Target, an antibiotic biosynthesis monooxygenase from Sphingomonadaceae (possibly one domain of it): MSTTDTQPVYCVAFNIAKPGCEDKLRDALLELVPQVHQEEGFVRYDLHQDLDDPRRFVITEQWRDRATFDAHTCAPLVKVFEAKAGAWIESGFYHPLARIS
Starting design, an antibody Fv: VH: EVQLQESGPSLVKPSQTLSLTCSVTGDSDPYAVESWIRKFPGNKLEYMGYILYDGETYYHPSLKSRISITRDTSKNQYYLQLNSVTTEDTATYYCARRNLYYWGQGTSVTVSS VL: DIVLTQSPATLSVTPGDSVSLSCRASQSVSSLLHWYQQKSHESPRLLIKYASTRMSGIPSRFSGSGSGTDFTLSINSVETEDFGMYFCQQVLKAPGTFGGGTKLEIK

Here is the predicted structure of the unmutated complex.
């Protein structure tokens, strides 16, 4: 069976702020973004706020391969972010993706 | 093996623009982050800034009015311009790849009349 | 701005001694601190990332510890190739700032 471990990994990650915590979560995410630039396999990490729901933040990501994406998900900078911002987050989840177009 | 080599003038007069080139060999990864750092007399280090693959730049706040980092991916080269230099800009200048994981040899620049 | 204060400025030792180098941050940087070594006439080299993770190829006599504002680089049984400058760098707020350095020199 052919492997795609060397293929780019894309991700869409969601963080929904608790009501009233939007600015705190935004600022923590803005601090996180440039920290990701120093990670092995980083390609793109762009923060967005939903146009209709100011509590919803979306990060679009691209990583060199699955291994570097997986390493990011448990990296110290992510743990630091979660410890700092976890109290402000109502829910968070992400979807690792392969591009099919 | 990844190698970085800085090149440019070793002497620049006050008020001129310092222009340096970083040439990268042994790695053509188009997504690598490229950085410029300098070490002053007295051994203090300053992270000057970096450039992403899409051209987006991040600069030290004290330099952002005078600094420009650019690149030419077809030549695998990265460039530093620092405008309006003074004697306080005398330093050894380093380029670095993958955000300080790989460093060049450094080039000494003196700003003097 | 996050200010990193390294102490001592100079540490004179005999090969075989064990030493600790201090880096103190003006505000918490959690574990987001790196250590670099720069030997005479060489470029800086990343030794320790994220306070305690030793880079590949770095001898086990180097170790890092700390979190928050107080960090330590330890060198057990200093060897002659270890003499040089040591810098800490905070990587919480980009671009990361450096401490003033500690010079490790032969007594």
């Amino acid at each position: 069976m052919s492997t795609t471990d060397t293929q780019p990994v894309y991700c869409v990650a969601f963080n929904i702020a608790k009501p009233g915590c939007e600015d705190k979560l935004r600022d923590a995410l803005l601090e996180l973004v440039p920290q990701v630039h120093q990670e092995e396999g980083f390609v793109r990490y762009d923060l967005h706020q939903d146009l209709d729901d100011p509590r919803r933040f979306v990060i679009t990501e691209q990583w060199r391969d699955r291994a570097t994406f997986d390493a990011h998900t448990c990296a110290p900078l992510v743990k630091v972010f979660e410890a700092k911002a976890g109290a402000w987050i109502e829910s968070g989840f992400y979807h690792p993706l392969a591009r099919i177009s | 093996e990844v190698q970085l080599q800085e090149s440019g003038p070793s002497l620049v007069k006050p008020s001129q623009t310092l222009s340096l080139t970083c040439s990268v060999t042994g790695d053509s990864d188009p997504y690598a982050v490229e950085s410029w750092i300098r070490k002053f007399p007295g051994n203090k280090l300053e992270y000057m800034g970096y450039i992403l693959y899409d051209g987006e730049t991040y600069y030290h706040p004290s330099l952002k009015s005078r600094i420009s980092i650019t690149r030419d991916t077809s030549k695998n080269q990265y460039y530093l311009q620092l405008n309006s230099v003074t004697t306080e800009d005398t330093a050894t200048y380093y380029c670095a790849r993958r955000n300080l994981y790989y460093w060049g040899q450094g080039t000494s620049v003196t700003v003097s009349s | 701005d996050i200010v990193l204060t390294q102490s001592p400025a100079t540490l004179s030792v005999t090969p075989g001694d064990s030493v600790s180098l201090s880096c103190r941050a003006s505000q918490s940087v959690s574990s987001l601190l790196h250590w670099y070594q720069q030997k005479s006439h060489e470029s800086p080299r990343l030794l320790i990332k994220y306070a305690s993770t030793r880079m590949s190829g770095i001898p086990s006599r180097f170790s890092g510890s700390g979190s928050g504002t107080d960090f330590t680089l330890s060198i057990n049984s200093v060897e002659t190739e270890d003499f040089g400058m040591y810098f800490c760098q905070q990587v919480l707020k980009a671009p990361g700032t450096f401490g003033g350095g500690t010079k490790l020199e032969i007594k």

Every complex and every verdict on binding below was computed, and nothing was measured at the bench. Residues were numbered sequentially along each chain. Each candidate was compared with the baseline, meaning the best design up to that point.

The modelled site was a stretch of helix around target P34, Q35, H37 and Q38, flanked by a second helical patch (P76, L77, V80) and by F42, V43 and R44. VH covered H37 and the F42 to R44 side: Y50 packed on H37 and hydrogen-bonded to it, L52 packed on H37 and F42, Y58 added to the cover over H37, and Y31 and Y53 sat on V43, with Y53 also hydrogen-bonded to R44. In CDR-H3, N99 packed on Q38, while R98 lay near R64, a like charge. VL covered the greasy patch with S30, L32 and Y50, and reached the first helix through V91, L92 and A94.

The first candidate carried VL L32V. L32, in CDR-L1, packed on target P76, L77 and V80. The candidate was expected to be a weaker binder, and the baseline stayed as it was. V32 kept P76 and L77 but lost V80, as did the neighboring S30. VL L92 moved onto V80, and VL K49 formed a salt bridge with target E40, without making up the difference. The shorter side chain probably filled the greasy patch less well.

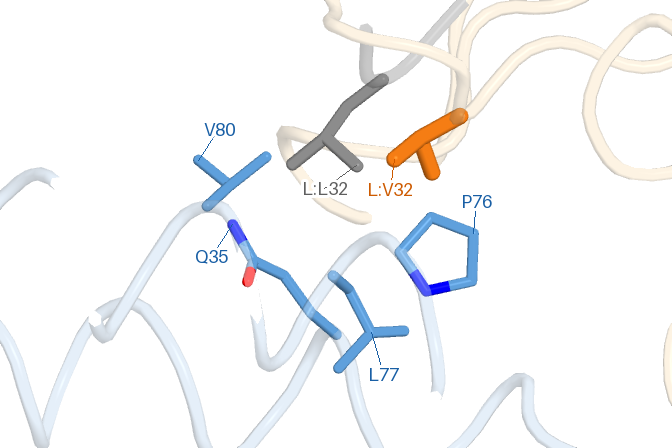
VL L32V, with the old side chain in gray, the new one in orange and target Q35, P76, L77 and V80 in blue. The close-ups each come from a single predicted structure, whose polar contacts are dashed; the text follows the consensus of the predictions, so the two can differ.

Another candidate paired VL S30A with VL L32P. In the baseline S30 packed on target V80, and L32 covered P76, L77 and V80. The pair was expected to be a far weaker binder and was dropped. A30 and P32 both ended up on P76 alone, and on the VH side Y53 lost its contact with V43 and its hydrogen bond to R44. Proline is both smaller than leucine and more rigid, which may have hurt the loop, but this pair could not separate the two mutations.

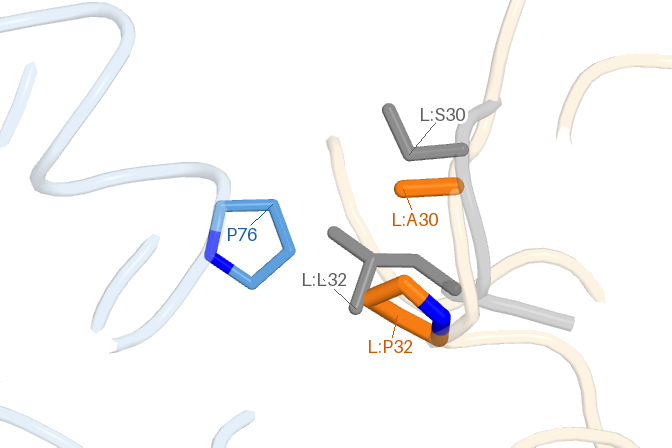
VL L32P and S30A beside target P76, with the old binder laid onto the new pose.

VH V33A trimmed a CDR-H1 residue that packed on target F42. This candidate was expected to be a stronger binder, so A33 was carried forward into a new baseline. The contacts did not account for it: A33 made only glancing contact with H37 and Q38, and the packing on F42 was gone. One possible reading is that the smaller side chain eased crowding in the middle of the interface.

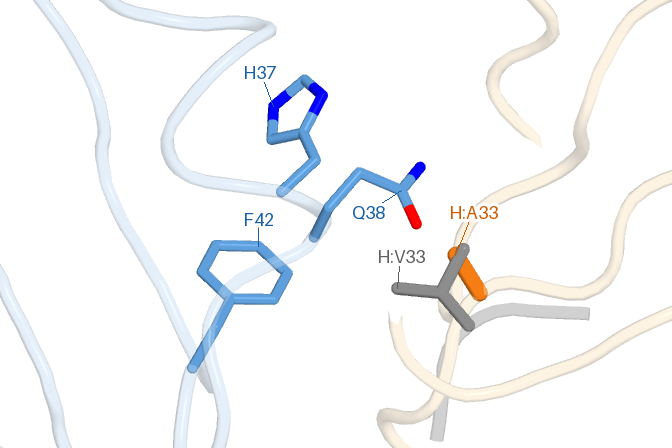
VH V33A, shown with target H37, Q38 and F42.

Three mutations came together in VH Y31I, VH Y50N and VL V91L. Y31 packed on target V43, Y50 both packed on H37 and hydrogen-bonded to it, and V91, in CDR-L3, lightly touched Q35. The candidate was expected to be a far weaker binder, leaving the baseline in place. I31 still sat on V43 and L91 gained packing on Q38, but N50 kept only the hydrogen bond to H37. The whole pose moved, and VL L92 and K93 both let go of E31. Losing the aromatic ring over H37 was a plausible cause, though not an isolated one.

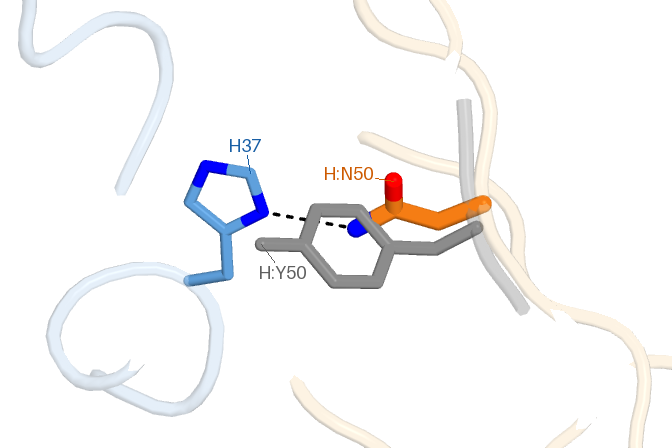
VH Y50N at target H37, with the old binder laid onto the new pose.

VL Y50Q changed a CDR-L2 tyrosine that packed on target P76. On its own, this mutation was expected to make a far weaker binder, and Y50 was kept. Q50 still packed on P76, its side chain hydrogen-bonded to the backbone of L77, and VH N99 picked up a hydrogen bond to E40. The contact list therefore did not explain the size of the drop. Replacing a broad aromatic ring with a flexible polar chain on a greasy surface may have been part of it.

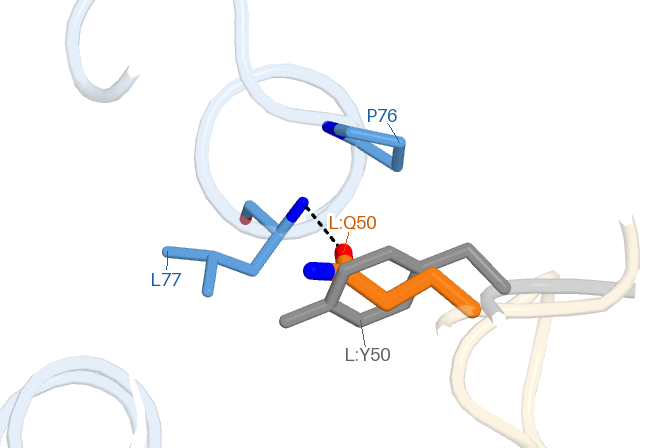
VL Y50Q, shown with target P76 and L77.

The next candidate combined VH Y50L, Y53I and N99Q. Y50 held H37 by packing and a hydrogen bond, Y53 made slight contact with V43 and R44, and N99 packed on Q38 while its backbone hydrogen-bonded to the same residue. It was expected to be a far weaker binder and was not kept. The modelling gave no placement that could be trusted, so there were no new contacts to read. Leucine cannot make the side-chain hydrogen bond that Y50 made to H37, but any of the three could have contributed.

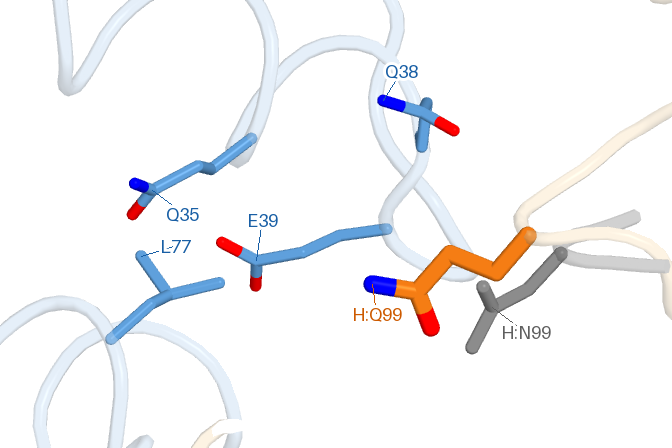
VH N99Q, shown with target Q35, Q38, E39 and L77.

VH Y31R and VH N99S were tried as a pair. Y31 packed on target V43, and N99 rested on Q38 with a backbone hydrogen bond to it. The outcome was a plain step down: this was expected to be a weaker binder, and the baseline stood. Yet R31 still packed on V43, S99 packed on Q38 and hydrogen-bonded to its backbone, and VH Y47 gained a hydrogen bond to Q38. The one listed loss was VL L92 from E31. Those changes did not explain the result, although a charged side chain is a less natural partner for a valine than an aromatic one.

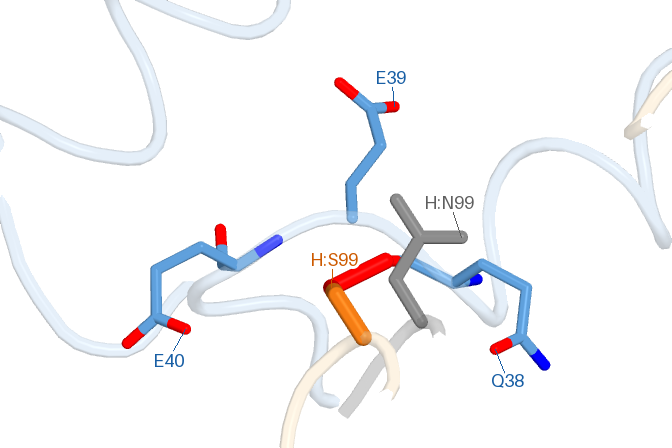
VH N99S, shown with target Q38, E39 and E40.

VH Y50F and VL L32V came next as a pair. The first removed only the hydroxyl from the tyrosine that packed on and hydrogen-bonded to target H37; the second shortened the leucine on P76, L77 and V80. Together they were expected to make a far weaker binder, and neither was adopted. No reliable pose emerged. VL L32V had already cost something alone on the earlier baseline, and phenylalanine has no side-chain group to hydrogen-bond with H37, so both may have contributed.

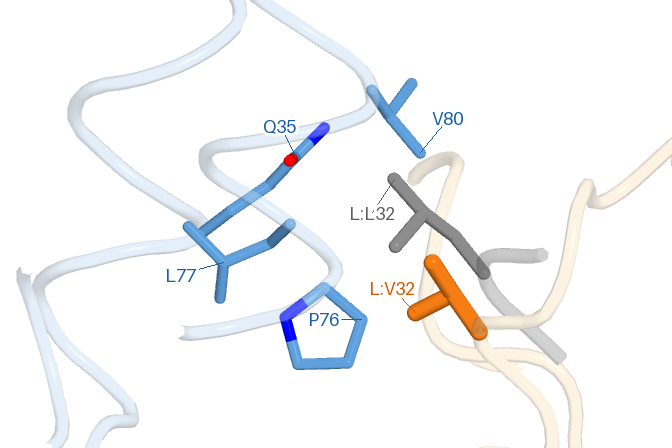
VL L32V in the paired candidate, shown with target Q35, P76, L77 and V80.

VH L52G, VL Y50F and VL L92V formed another triple. L52 packed on target H37, VL Y50 packed on P76, and L92 packed on E31 while its backbone hydrogen-bonded to Q35. The triple was expected to be a far weaker binder and went no further. G52 had no lasting contact with the target, whereas F50 covered both P76 and L77. V92 kept its backbone hydrogen bond but lost E31, as did VL K93. VH Y53 found new hydrogen bonds to D46 and the backbone of Y45. The hole left by glycine was the clearest deficit, though the bundle hid its share.

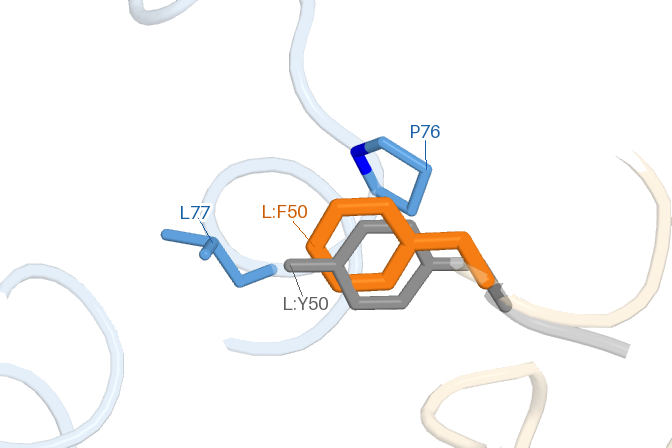
VL Y50F, shown with target P76 and L77.

VH Y58F and VL S30A each removed a hydroxyl. Y58, in CDR-H2, packed on target H37, and S30 packed on V80. The pair was expected to be a stronger binder, and both mutations entered the baseline. F58 still packed on H37 and A30 still packed on V80, so the contacts themselves did not show where the gain came from. Neither hydroxyl had a listed hydrogen bond to the target, and removing them may have spared the cost of burying polar groups. How the gain divided between the two was not tested.

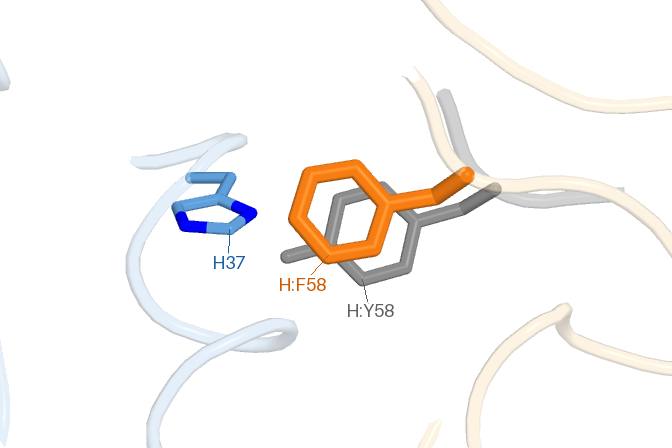
VH Y58F, shown with target H37.

VL A94P altered a CDR-L3 alanine that packed on target P34. This single change was expected to give a far weaker binder, so A94 remained. P94 still packed on P34, but the surroundings rearranged: VH Y53 lost its hydrogen bond to the backbone of V43, VH N99 exchanged its backbone hydrogen bond to Q38 for one to E40, and VL L92 left E31. Proline's rigidity may have forced the loop into a less suitable shape.

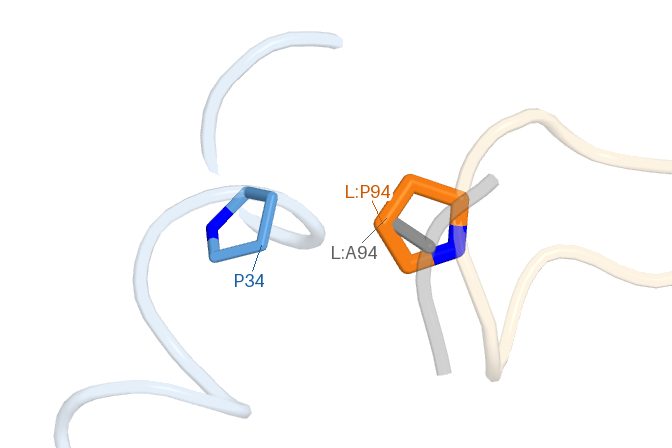
VL A94P, shown with target P34.

VH Y53H was tested alone. Y53 packed on target V43, and its side chain hydrogen-bonded to the V43 backbone and to R44. The candidate was expected to bind about as well as the baseline, which did not change. H53 kept the hydrogen bond to the V43 backbone but lost the packing and the link to R44. VH R98 now packed on H37 and Q38 and hydrogen-bonded to the backbone of P34, while VH N99 came away from Q38. These gains and losses may simply have offset each other.

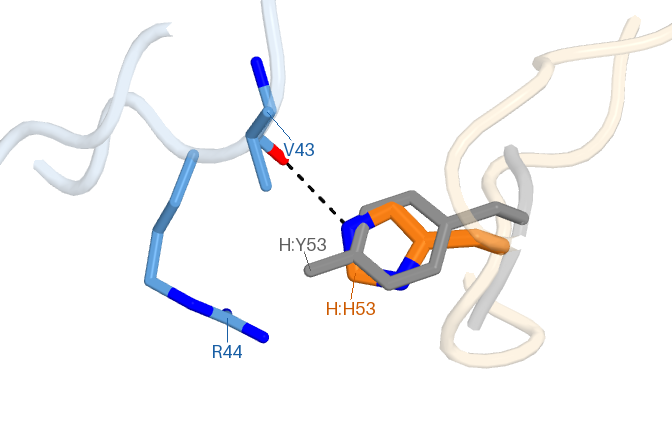
VH Y53H, shown with target V43 and R44.

VH Y31M, VL L32N and VL K93R were combined. Y31 packed on target V43, L32 on L77 and V80, and K93 formed a salt bridge with E31. The candidate was expected to be a far weaker binder, and all three were set aside. M31 held V43, and R93 kept its salt bridge but came close to the like-charged K84. N32 only brushed the greasy patch, A30 lost V80, and the pose shifted. A polar side chain suits that patch poorly, which may explain part of the fall.

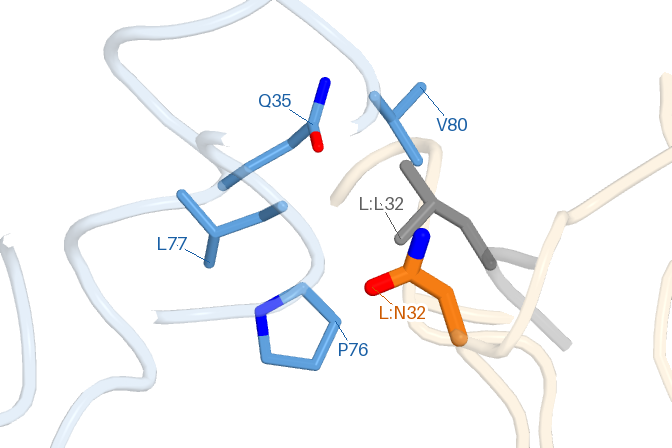
VL L32N, shown with target Q35, P76, L77 and V80.

VH L52V shortened the CDR-H2 leucine that packed on target H37 and F42. By itself it was expected to make a far weaker binder, and L52 stayed. V52 reached H37 but no longer F42. The pose shifted, VH Y53 lost its hydrogen bonds to R44 and the V43 backbone, and VH D54 drew near D46, another negative charge. The smaller side chain probably could not span both target residues.

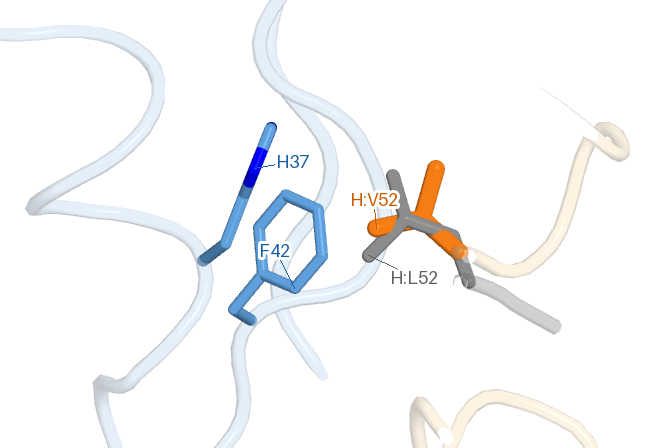
VH L52V, shown with target H37 and F42.

VH Y53E, VH N99K and VL L32F made up the following candidate. Y53 packed on target V43 and hydrogen-bonded to its backbone and to R44, N99 packed on Q38 with a backbone hydrogen bond, and L32 covered L77 and V80. It was expected to be a far weaker binder, and the baseline held. With no dependable pose, the new contacts could not be read. Larger or charged side chains in settled positions may not have fitted, but no single one could be blamed.

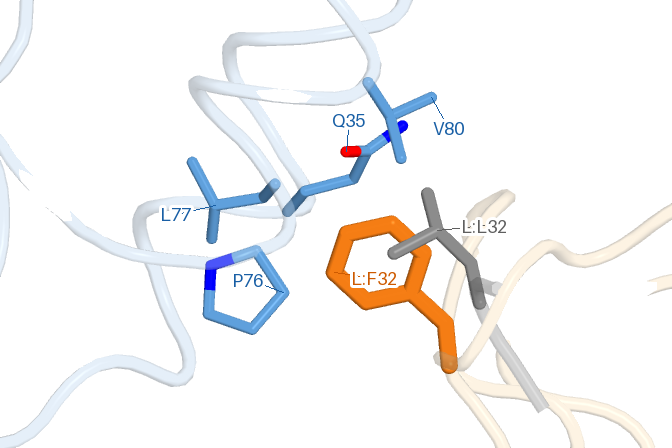
VL L32F, shown with target Q35, P76, L77 and V80.

VH Y50H tested the tyrosine at target H37 alone. As before, Y50 packed on H37 and hydrogen-bonded to it. The histidine version was expected to be a far weaker binder and was not carried forward. H50 preserved both kinds of contact, yet the pose shifted, VH L52 lost H37, and VH Y53 lost its hydrogen bonds to R44 and the V43 backbone. VH E56 paired with R44 but also sat near the like-charged D46. Histidine's smaller ring may not have held the surrounding loops in place.

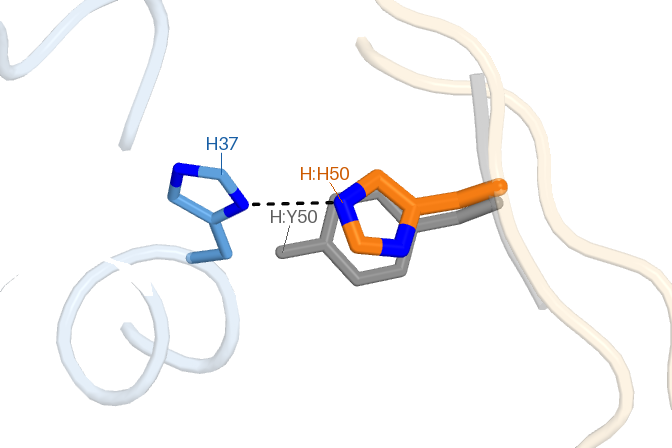
VH Y50H at target H37, with the old binder laid onto the new pose.

VH Y53H returned alongside VH E56R and VL G96W. Y53 made the contacts with target V43 and R44 described above, while E56, in CDR-H2, and G96, in CDR-L3, had no steady contact with the target. The trio was expected to be a stronger binder and became the baseline. H53 kept its hydrogen bond to the V43 backbone, R56 formed a salt bridge with D46, and W96 packed on P34 and Q38. VH Y50 also reached P34, though VL A94 lost it. Since Y53H alone had made no difference, the gain probably depended on R56, W96 or both, through opposite charges and a broad aromatic surface.

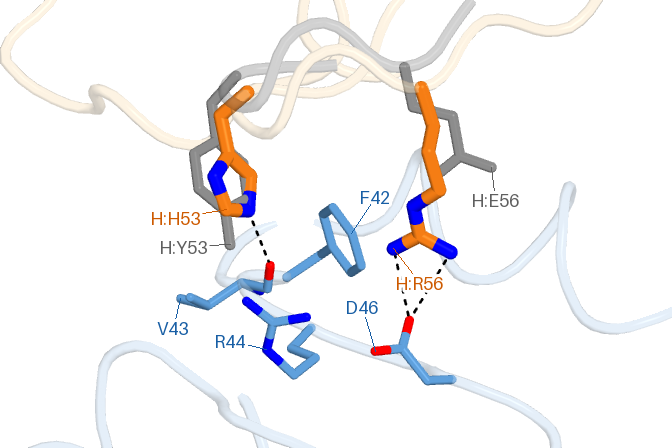
VH Y53H and E56R, shown with target F42, V43, R44 and D46.

VH S35R, VH Y50R and VL L32E put three charged residues into the interface. S35, in CDR-H1, lightly touched target Q38; Y50 packed on P34 and H37 and hydrogen-bonded to H37; L32 packed on P76, L77 and V80. The candidate was expected to be a far weaker binder and was rejected. No trustworthy pose was found. Burying charge in place of a well-packed tyrosine and leucine was the likely problem, though the three were not separated.

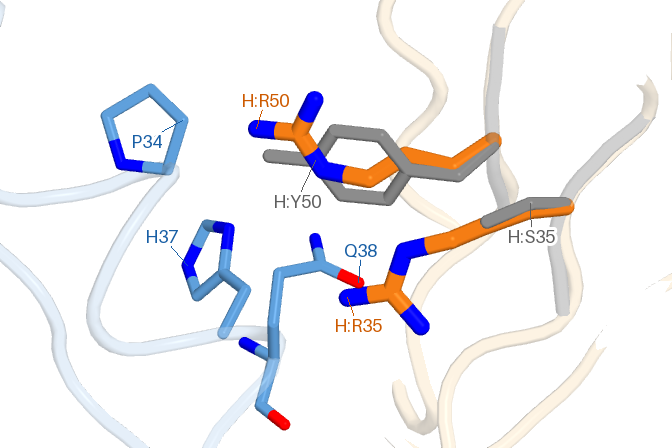
VH Y50R and S35R near target P34, H37 and Q38, with the variant laid onto the earlier design's pose.

The best design overall carried VH V33A, Y53H, E56R and Y58F with VL S30A and G96W, and was expected to be a far stronger binder than the start: VH: EVQLQESGPSLVKPSQTLSLTCSVTGDSDPYAAESWIRKFPGNKLEYMGYILHDGRTFYHPSLKSRISITRDTSKNQYYLQLNSVTTEDTATYYCARRNLYYWGQGTSVTVSS VL: DIVLTQSPATLSVTPGDSVSLSCRASQSVASLLHWYQQKSHESPRLLIKYASTRMSGIPSRFSGSGSGTDFTLSINSVETEDFGMYFCQQVLKAPWTFGGGTKLEIK

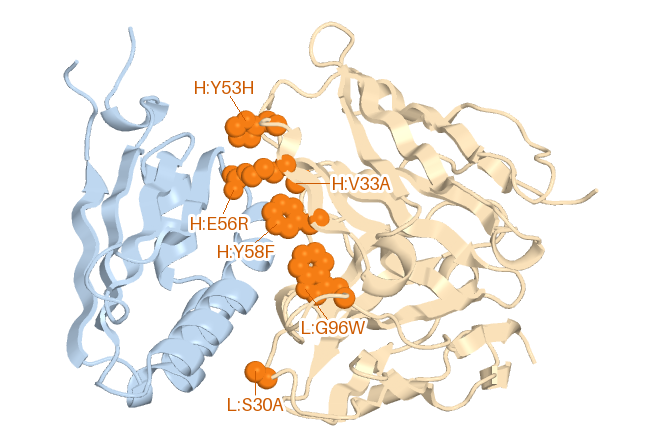
The whole final complex, with the target in pale blue, the binder in pale orange and the side chains that differ from the start as orange spheres.

For this target, the predictions favored a binder built around H37. VH Y50 looked like the anchor: asparagine, leucine, phenylalanine, histidine and arginine all came out far weaker there, although only histidine was tested alone. Tyrosine's combination of a large ring and a hydrogen bond was the best-supported choice. VH L52 should stay a leucine, long enough to cover H37 and F42, since valine alone was costly. F58 suited the space over H37, and A33 suited the crowded center.

The patch of P76, L77 and V80 called for greasy side chains. VL L32 was the best residue tried there; valine alone was weaker, and every bundle that replaced L32 also fell. VL Y50 should keep its aromatic ring over P76, since glutamine alone did badly, and A30 was acceptable beside V80. VL A94 should not become proline.

At the edges, the predictions favored matching charge and adding surface: arginine at VH 56 facing D46, and tryptophan at VL 96 over P34 and Q38, though the two were only tested together. VH 53 tolerated histidine in place of tyrosine. VH Y31 on V43 and VH N99 on Q38 were best left alone, with some doubt, because their replacements were only ever tried in company. The main things to avoid were charged or polar groups on the greasy patch, shortened side chains at L52 and VL L32, and any loss of the tyrosine over H37.